A binder at this site has to cover greasy aromatic side chains while satisfying the charged and polar groups around them, which shed water only at a cost. The target is a DUF4237 domain-containing protein from Clostridium sartagoforme, and the binder is a 65-residue miniprotein. Every structure and outcome here comes from comparing computed models, with nothing measured.

Target sequence: MLKPGSKIDRYGGNNGTFFAEEGITIPQRAMAADSDFSTYNIYEIKREIPMRQEEIAPWFDEVGGGIQYQINPEFVKIIRSKLMPGESLIDGLIRLGYLKRL

Starting binder: MRLVLRAYRRLDDGRYVAYFEDDEGDGYPDIAEAPTLDELKAAIRRLPYEKMSEDMRRAIQRYLR

Computed backbone of the complex, before any changes:
């Protein structure tokens, strides 16, 4: 569980379920050089979110070693059942008071 | 759909785990695990590629390159 006040970030769109420890470097995220880095957001946890916490493994030439968080899949199902039509997962989490986009 | 093969070290037991992530950032069920990264890569090379989609095979080849 990530506690209120924790900061996480993500490169990617608003339907993703993976986040990282705020501010780690791209090599620590083990992202491929041709990944889409154009969308980057930092989020603050406002209500506890069940998350898996894992260490990112080295990926081709990238060192890894950063911490990633995956929203618990059963929790994702719950949130998706509460989304408004066309609403993204992350926007729903913000509306329901779990996240604040910084 | 574009897939990327990702890997993590499970903190509970230190084993390495591989999974596909799609272009929306959702993760698919784990496809392999092993005690070391070298063994994980070997396990991935032994997967039944004929039963996988082309997107999956492409993602594996990028990872193993």
């Amino acid at each position: 569980m990530l506690k209120p006040g924790s900061k996480i970030d993500r490169y990617g769109g608003n339907n993703g379920t993976f986040f990282a420890e705020e501010g780690i470097t791209i090599p620590q995220r083990a992202m491929a050089a041709d990944s889409d880095f154009s969308t980057y957001n930092i989020y603050e946890i406002k209500r506890e979110i069940p998350m898996r916490q894992e260490e990112i493994a080295p990926w081709f030439d990238e060192v890894g070693g950063g911490i990633q968080y995956q929203i618990n899949p059963e929790f994702v199902k719950i949130i998706r059942s509460k989304l408004m039509p066309g609403e993204s997962l992350i926007d729903g989490l913000i509306r329901l008071g779990y996240l604040k986009r910084l | 759909m574009r897939l990327v093969l990702r890997a993590y070290r499970r903190l509970d037991d230190g084993r390495y785990v591989a999974y596909f992530e799609d272009d929306e950032g959702d993760g698919y069920p784990d496809i392999a695990e092993a005690p070391t990264l070298d063994e994980l890569k070997a396990a991935i090379r032994r997967l039944p590629y004929e039963k996988m989609s082309e997107d999956m095979r492409r993602a594996i080849q990028r990872y193993l390159r």

The starting binder has no reliable modelled pose. Each trial alters the incumbent, the best design so far.

## Trial 1

What do R6P and A7I do in the binder's first strand? Predicted affinity decreases, and both are dropped. Neither design docks convincingly, so contacts offer no explanation.

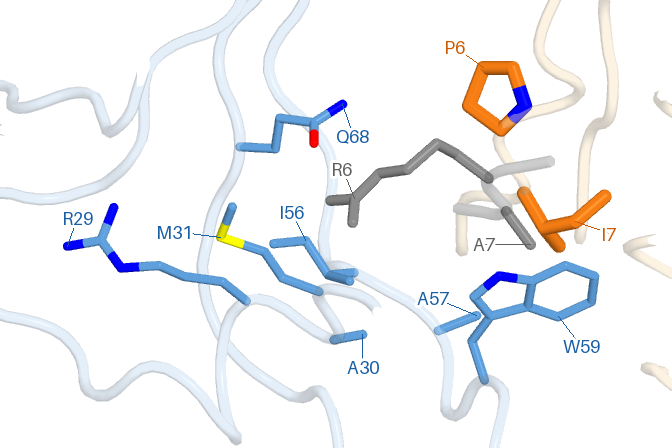
R6P and A7I near target M31, A57 and W59, with old side chains gray, new ones orange and target residues blue. Each close-up shows one of several predicted models, with close polar atoms joined by dashes; the text follows the consensus of the predictions, so the two can differ.

## Trial 2

How do L5I in the first strand and Y63L in the second helix fare? The pair makes a better predicted binder and is kept. A pose emerges in which I5 hydrogen-bonds through its backbone to target W59, while L63 rests against the same tryptophan. Neither change can be credited alone.

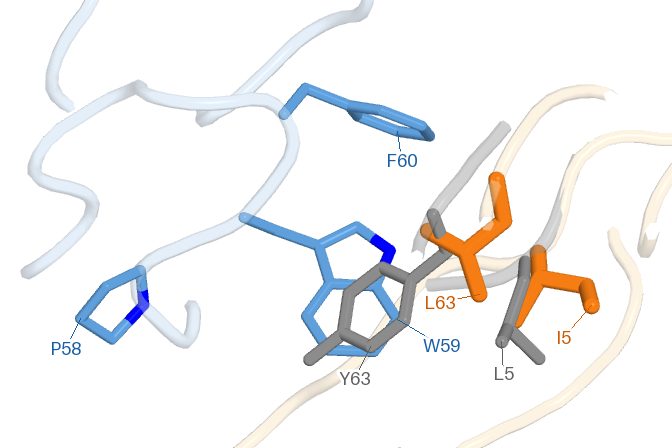
L5I and Y63L with target P58, W59 and F60.

## Trial 3

What follows from R6Y? Predicted affinity increases sharply, giving a new incumbent. The arginine hydrogen-bonded to the backbone of target R29. The tyrosine bonds to that of target A32 instead and lies against target M31 and F60, probably suiting a spot that is greasy yet has a polar anchor. Elsewhere, binder Y8, E21 and D26 gain contacts with target R52, F18 and T17, respectively.

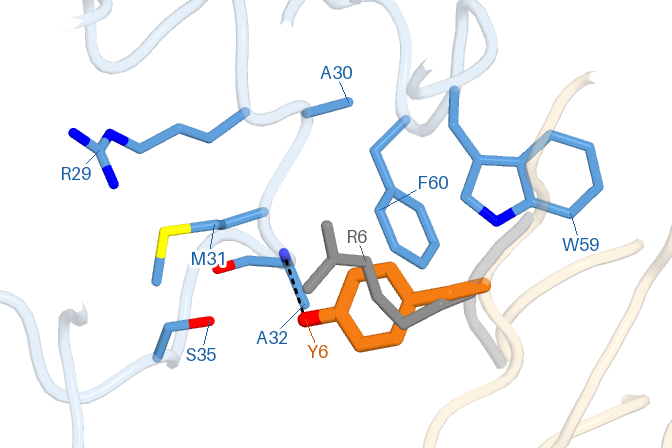
R6Y with target R29, M31, A32 and F60.

## Trial 4

How does E24R, a charge reversal in a binder loop, turn out? It is a much poorer predicted binder and is discarded. The glutamate nestled against target N15 and hydrogen-bonded to it, while its backbone bonded to target R10 and G16. Arginine only grazes N15, and binder D26 loses its bond to target T17, suggesting that E24 positions the loop.

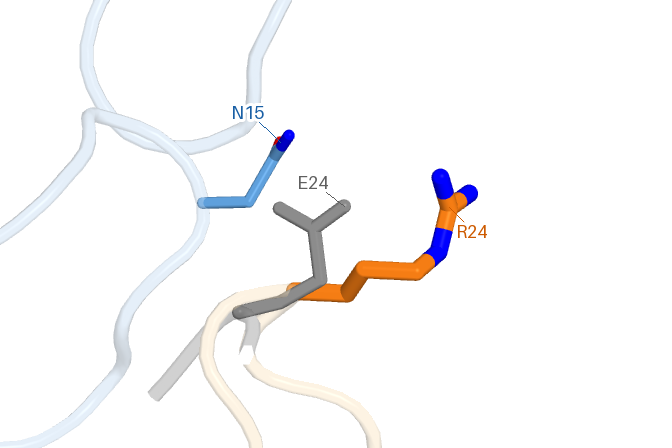
E24R beside target N15.

## Trial 5

What does A7I do on its own? Predicted affinity decreases, so alanine stays. Isoleucine keeps the backbone pairing with target A57 and the contact with target W59, and adds packing against A57. However, the pose shifts, separating binder R2 from target D34 and binder V4 from target F60. The extra bulk may displace the strand.

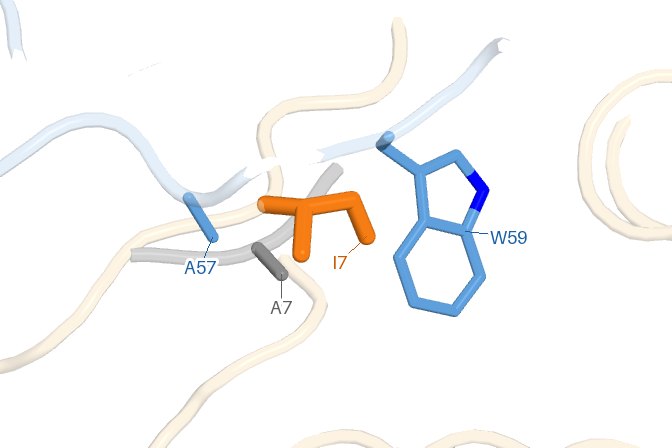
A7I with target A57 and W59.

## Trial 6

What comes of Y6L together with the loop change G25H? The result is a far poorer predicted binder, and neither is kept. Y6 covered target M31 and F60, and G25 paired its backbone with target T17, but the variant has no dependable pose. Losing either the ring or glycine's flexibility could be responsible.

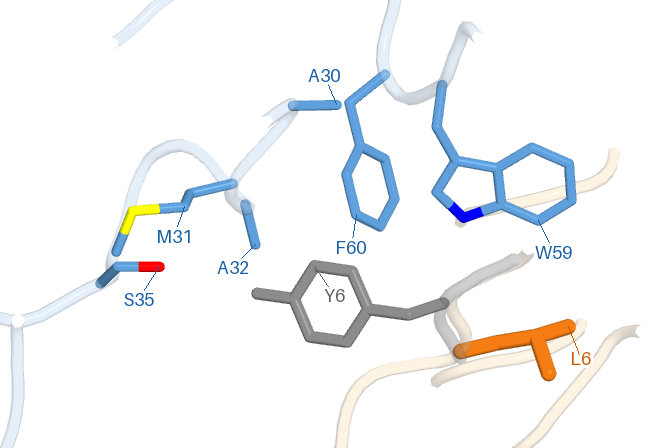
Y6L near target M31, A32 and F60, with the variant laid onto the earlier pose.

## Trial 7

Does L40M in the first helix matter? Predicted affinity decreases steeply, and leucine remains. Both side chains touch target W59, so the contacts leave the loss unexplained.

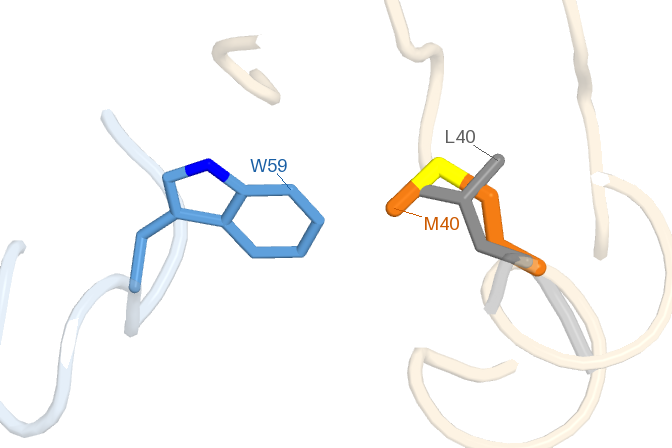
L40M against target W59.

## Trial 8

What happens with E24L? This is a much poorer predicted binder, and it is set aside. Leucine hardly reaches target N15, the glutamate's hydrogen bonds vanish, and binder G25 and D26 let go of target T17, although binder L63 gains contact with target F60. As with arginine, the loop seems to miss the glutamate's polar anchoring.

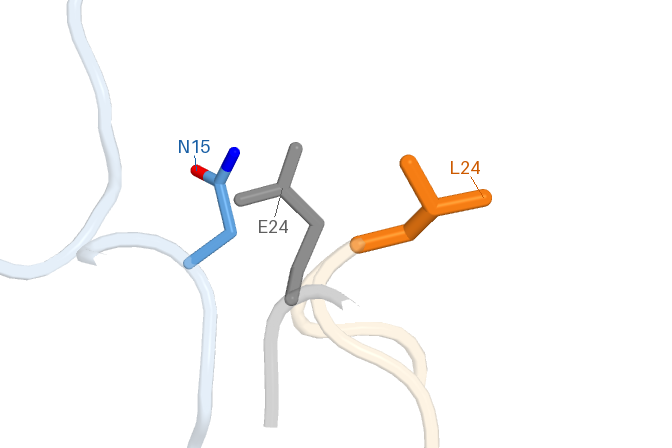
E24L beside target N15, with the old binder laid onto the new pose.

## Trial 9

What is the effect of I5T? Predicted affinity decreases greatly, so I5 stays. Its backbone bond to target W59 gives way to an uncertain pose. Threonine has a similar branched shape but is smaller and polar, so isoleucine's hydrophobic bulk may support the strand.

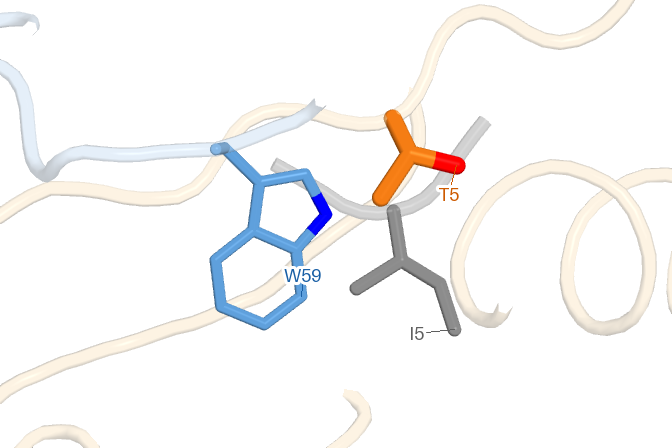
I5T near target W59.

## Trial 10

How does the binder take Y19W in the second strand plus L40W? It becomes a far poorer predicted binder, and both are rejected. W19 keeps the tyrosine's contact with target F18 and also reaches target Q70 and P73, while W40 still meets target W59. Yet the pose moves, and binder R2, V4 and I5 lose contacts. Either larger ring might force that move.

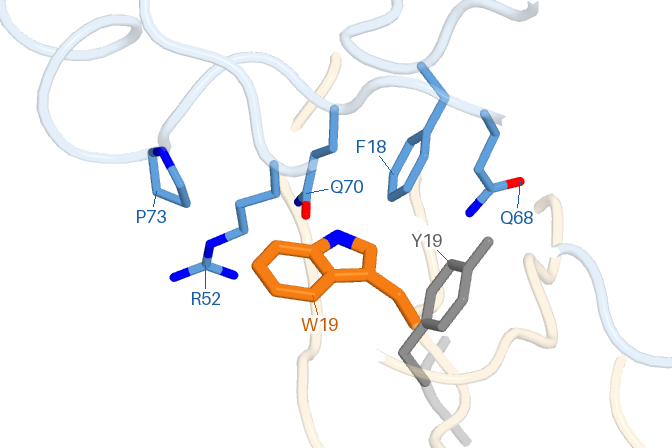
Y19W with target F18, Q70 and P73.

## Trial 11

Where does I5W lead? Predicted affinity decreases substantially, leaving the incumbent in place. Instead of the backbone bond to target W59, the new ring lies against target W59 and F60. The binder shifts, its V4 leaving target F60 and its Y6 leaving target M31, so tryptophan appears to compete with its own neighbors.

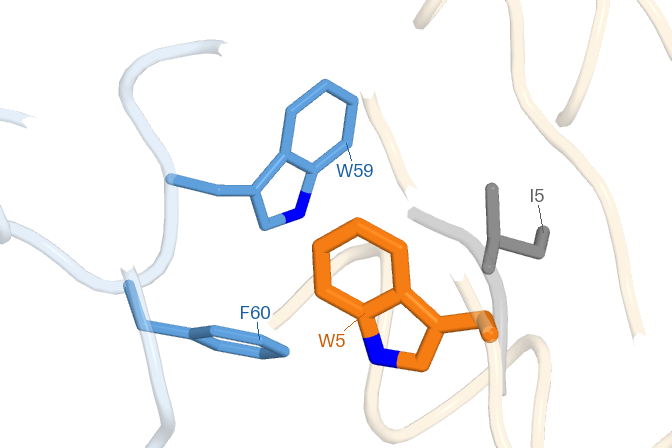
I5W with target W59 and F60.

## Trial 12

What if Y6L is paired with E21Q in the second strand? The variant is a much poorer predicted binder and goes no further. Y6 lay on target M31 and F60, and E21 on target F18, but now no pose can be trusted. Y6L is a suspect, being shared with trial 6, though it is never tested alone.

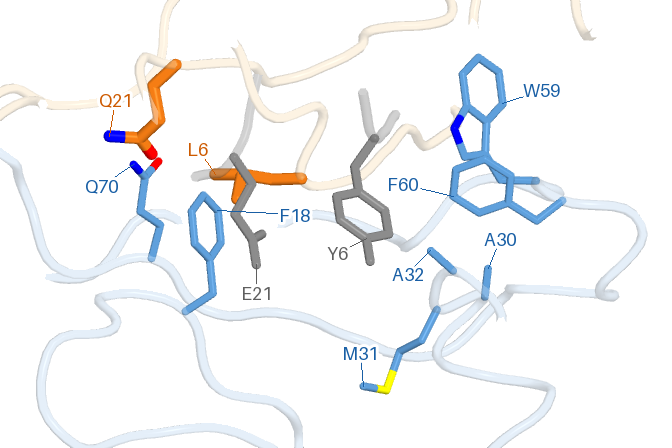
Y6L and E21Q near target F18, M31 and F60, with the variant laid onto the earlier pose.

## Trial 13

How do A7P and the loop change L11I perform? Predicted affinity decreases markedly, and neither is retained. A7 paired with the backbone of target A57, and L11 sat against target Q53 and E54, whereas the variant finds no settled pose. Proline lacks the amide hydrogen used in strand pairing, a plausible cause, but L11I may contribute.

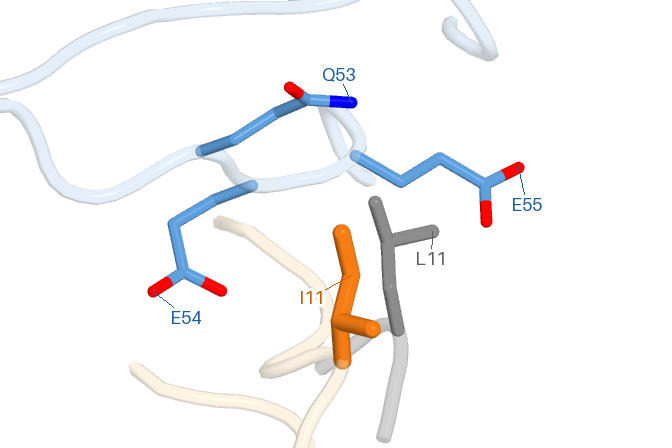
L11I beside target Q53, E54 and E55.

## Trial 14

What does E21R bring? It gives a better predicted binder, which becomes the incumbent. Like glutamate, arginine lies against target F18, but it also hydrogen-bonds to target Q68. Its length and hydrogen-donating tip probably let it serve both.

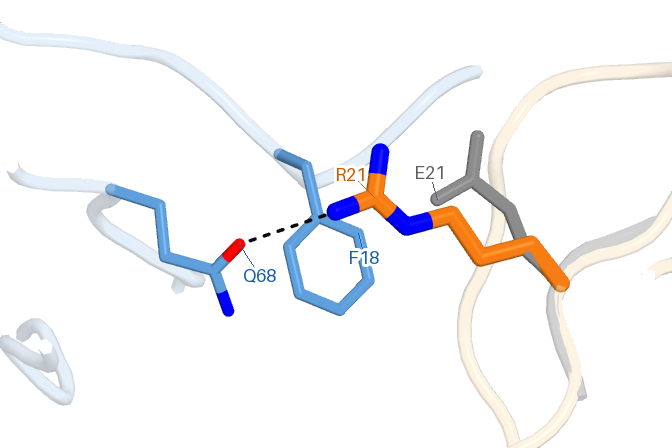
E21R with target F18 and Q68.

## Trial 15

What results from Y6N with the reversal R21E? Predicted affinity decreases heavily, and both are abandoned. Asparagine merely brushes target W59 and F60, giving up the tyrosine's hold on target M31 and A32. Glutamate keeps target F18 but loses target Q68. Trial 14 shows that the reversal is costly alone, and the missing ring probably adds to that.

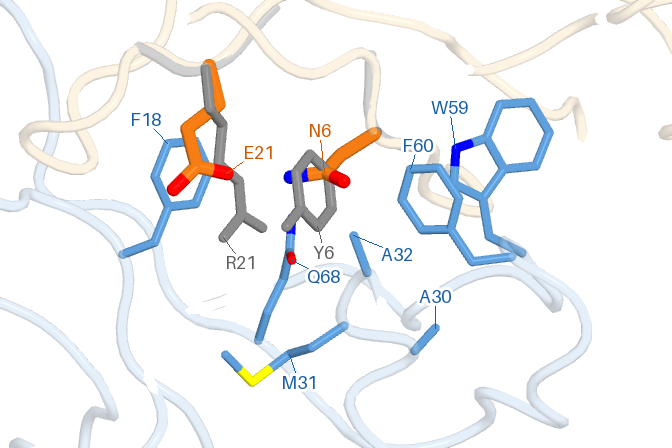
Y6N and R21E with target F18, M31, F60 and Q68.

## Trial 16

What difference does D30E make in its loop? It yields a far poorer predicted binder, so aspartate stays. D30 formed a salt bridge with target R52, whereas glutamate holds no lasting contact. Binder Y8 also leaves R52 for target I56 and Q68. The charge is unchanged, so side-chain length seems to matter.

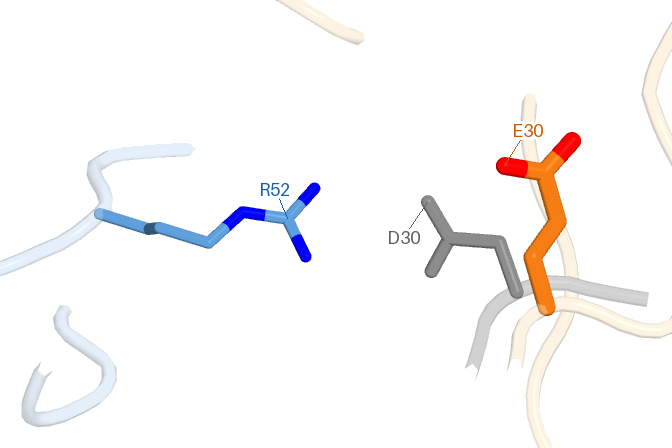
D30E near target R52.

## Trial 17

How does the first strand respond to Y8F? Predicted affinity decreases sharply, and tyrosine is retained. Y8 lay against target R52 and E54 and hydrogen-bonded to R52, while the phenylalanine variant has no reliable pose. Only the hydroxyl differs, which suggests that its bond matters.

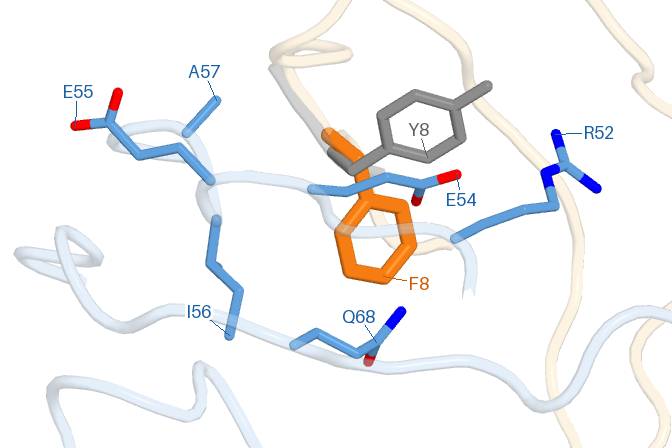
Y8F with target R52 and E54.

## Trial 18

What does R21H do? It makes a much poorer predicted binder and is not adopted. Histidine still touches target F18 but lacks the bond to target Q68, perhaps because it is shorter. The nearby binder loop also rearranges, with D23 engaging target R10 and T17 while E24 loses its hydrogen bonds.

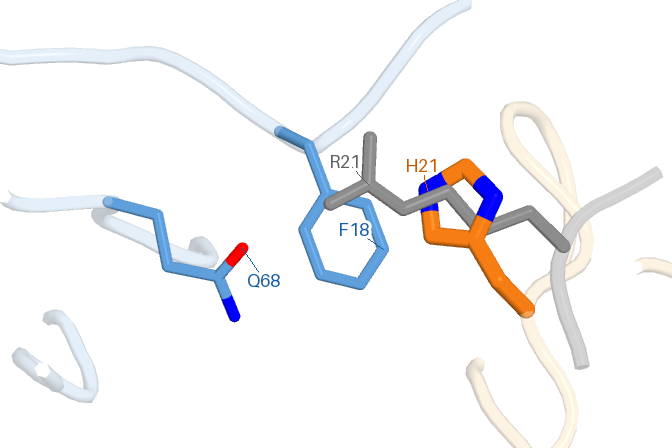
R21H with target F18 and Q68.

## What this target wants

The best design comes from trial 14 and carries L5I, R6Y, E21R and Y63L. It is a far better predicted binder than the start, with a confidently modelled interface.

Final binder: MRLVIYAYRRLDDGRYVAYFRDDEGDGYPDIAEAPTLDELKAAIRRLPYEKMSEDMRRAIQRLLR

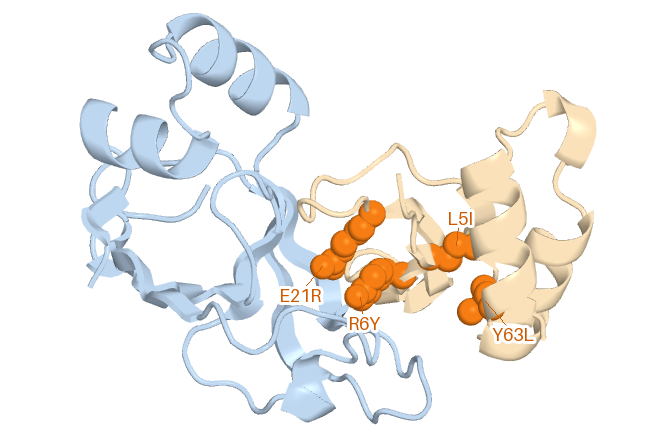
The final complex, with the target pale blue, the binder pale orange and side chains that differ from the start as orange spheres.

The predictions favor a first strand whose backbone pairs with target E55 and A57 through binder R9 and A7. Along it, they favor isoleucine at 5, a small alanine at 7, and tyrosines at 6 and 8, which combine ring packing with hydrogen bonding. Binder L40 and L63 supply hydrophobic cover for target W59.

At the polar margins, the models prefer a long hydrogen-bond donor at binder position 21, where arginine spans target F18 and Q68. They also favor glutamate at 24 beside target N15 and aspartate at 30 opposite target R52.

The predictions argue against extra bulk at binder positions 5 and 7, threonine at 5, and replacing the residues at 21 and 24 with ones that forfeit their hydrogen bonds. Even seemingly conservative changes such as Y8F, D30E and L40M carry large predicted costs.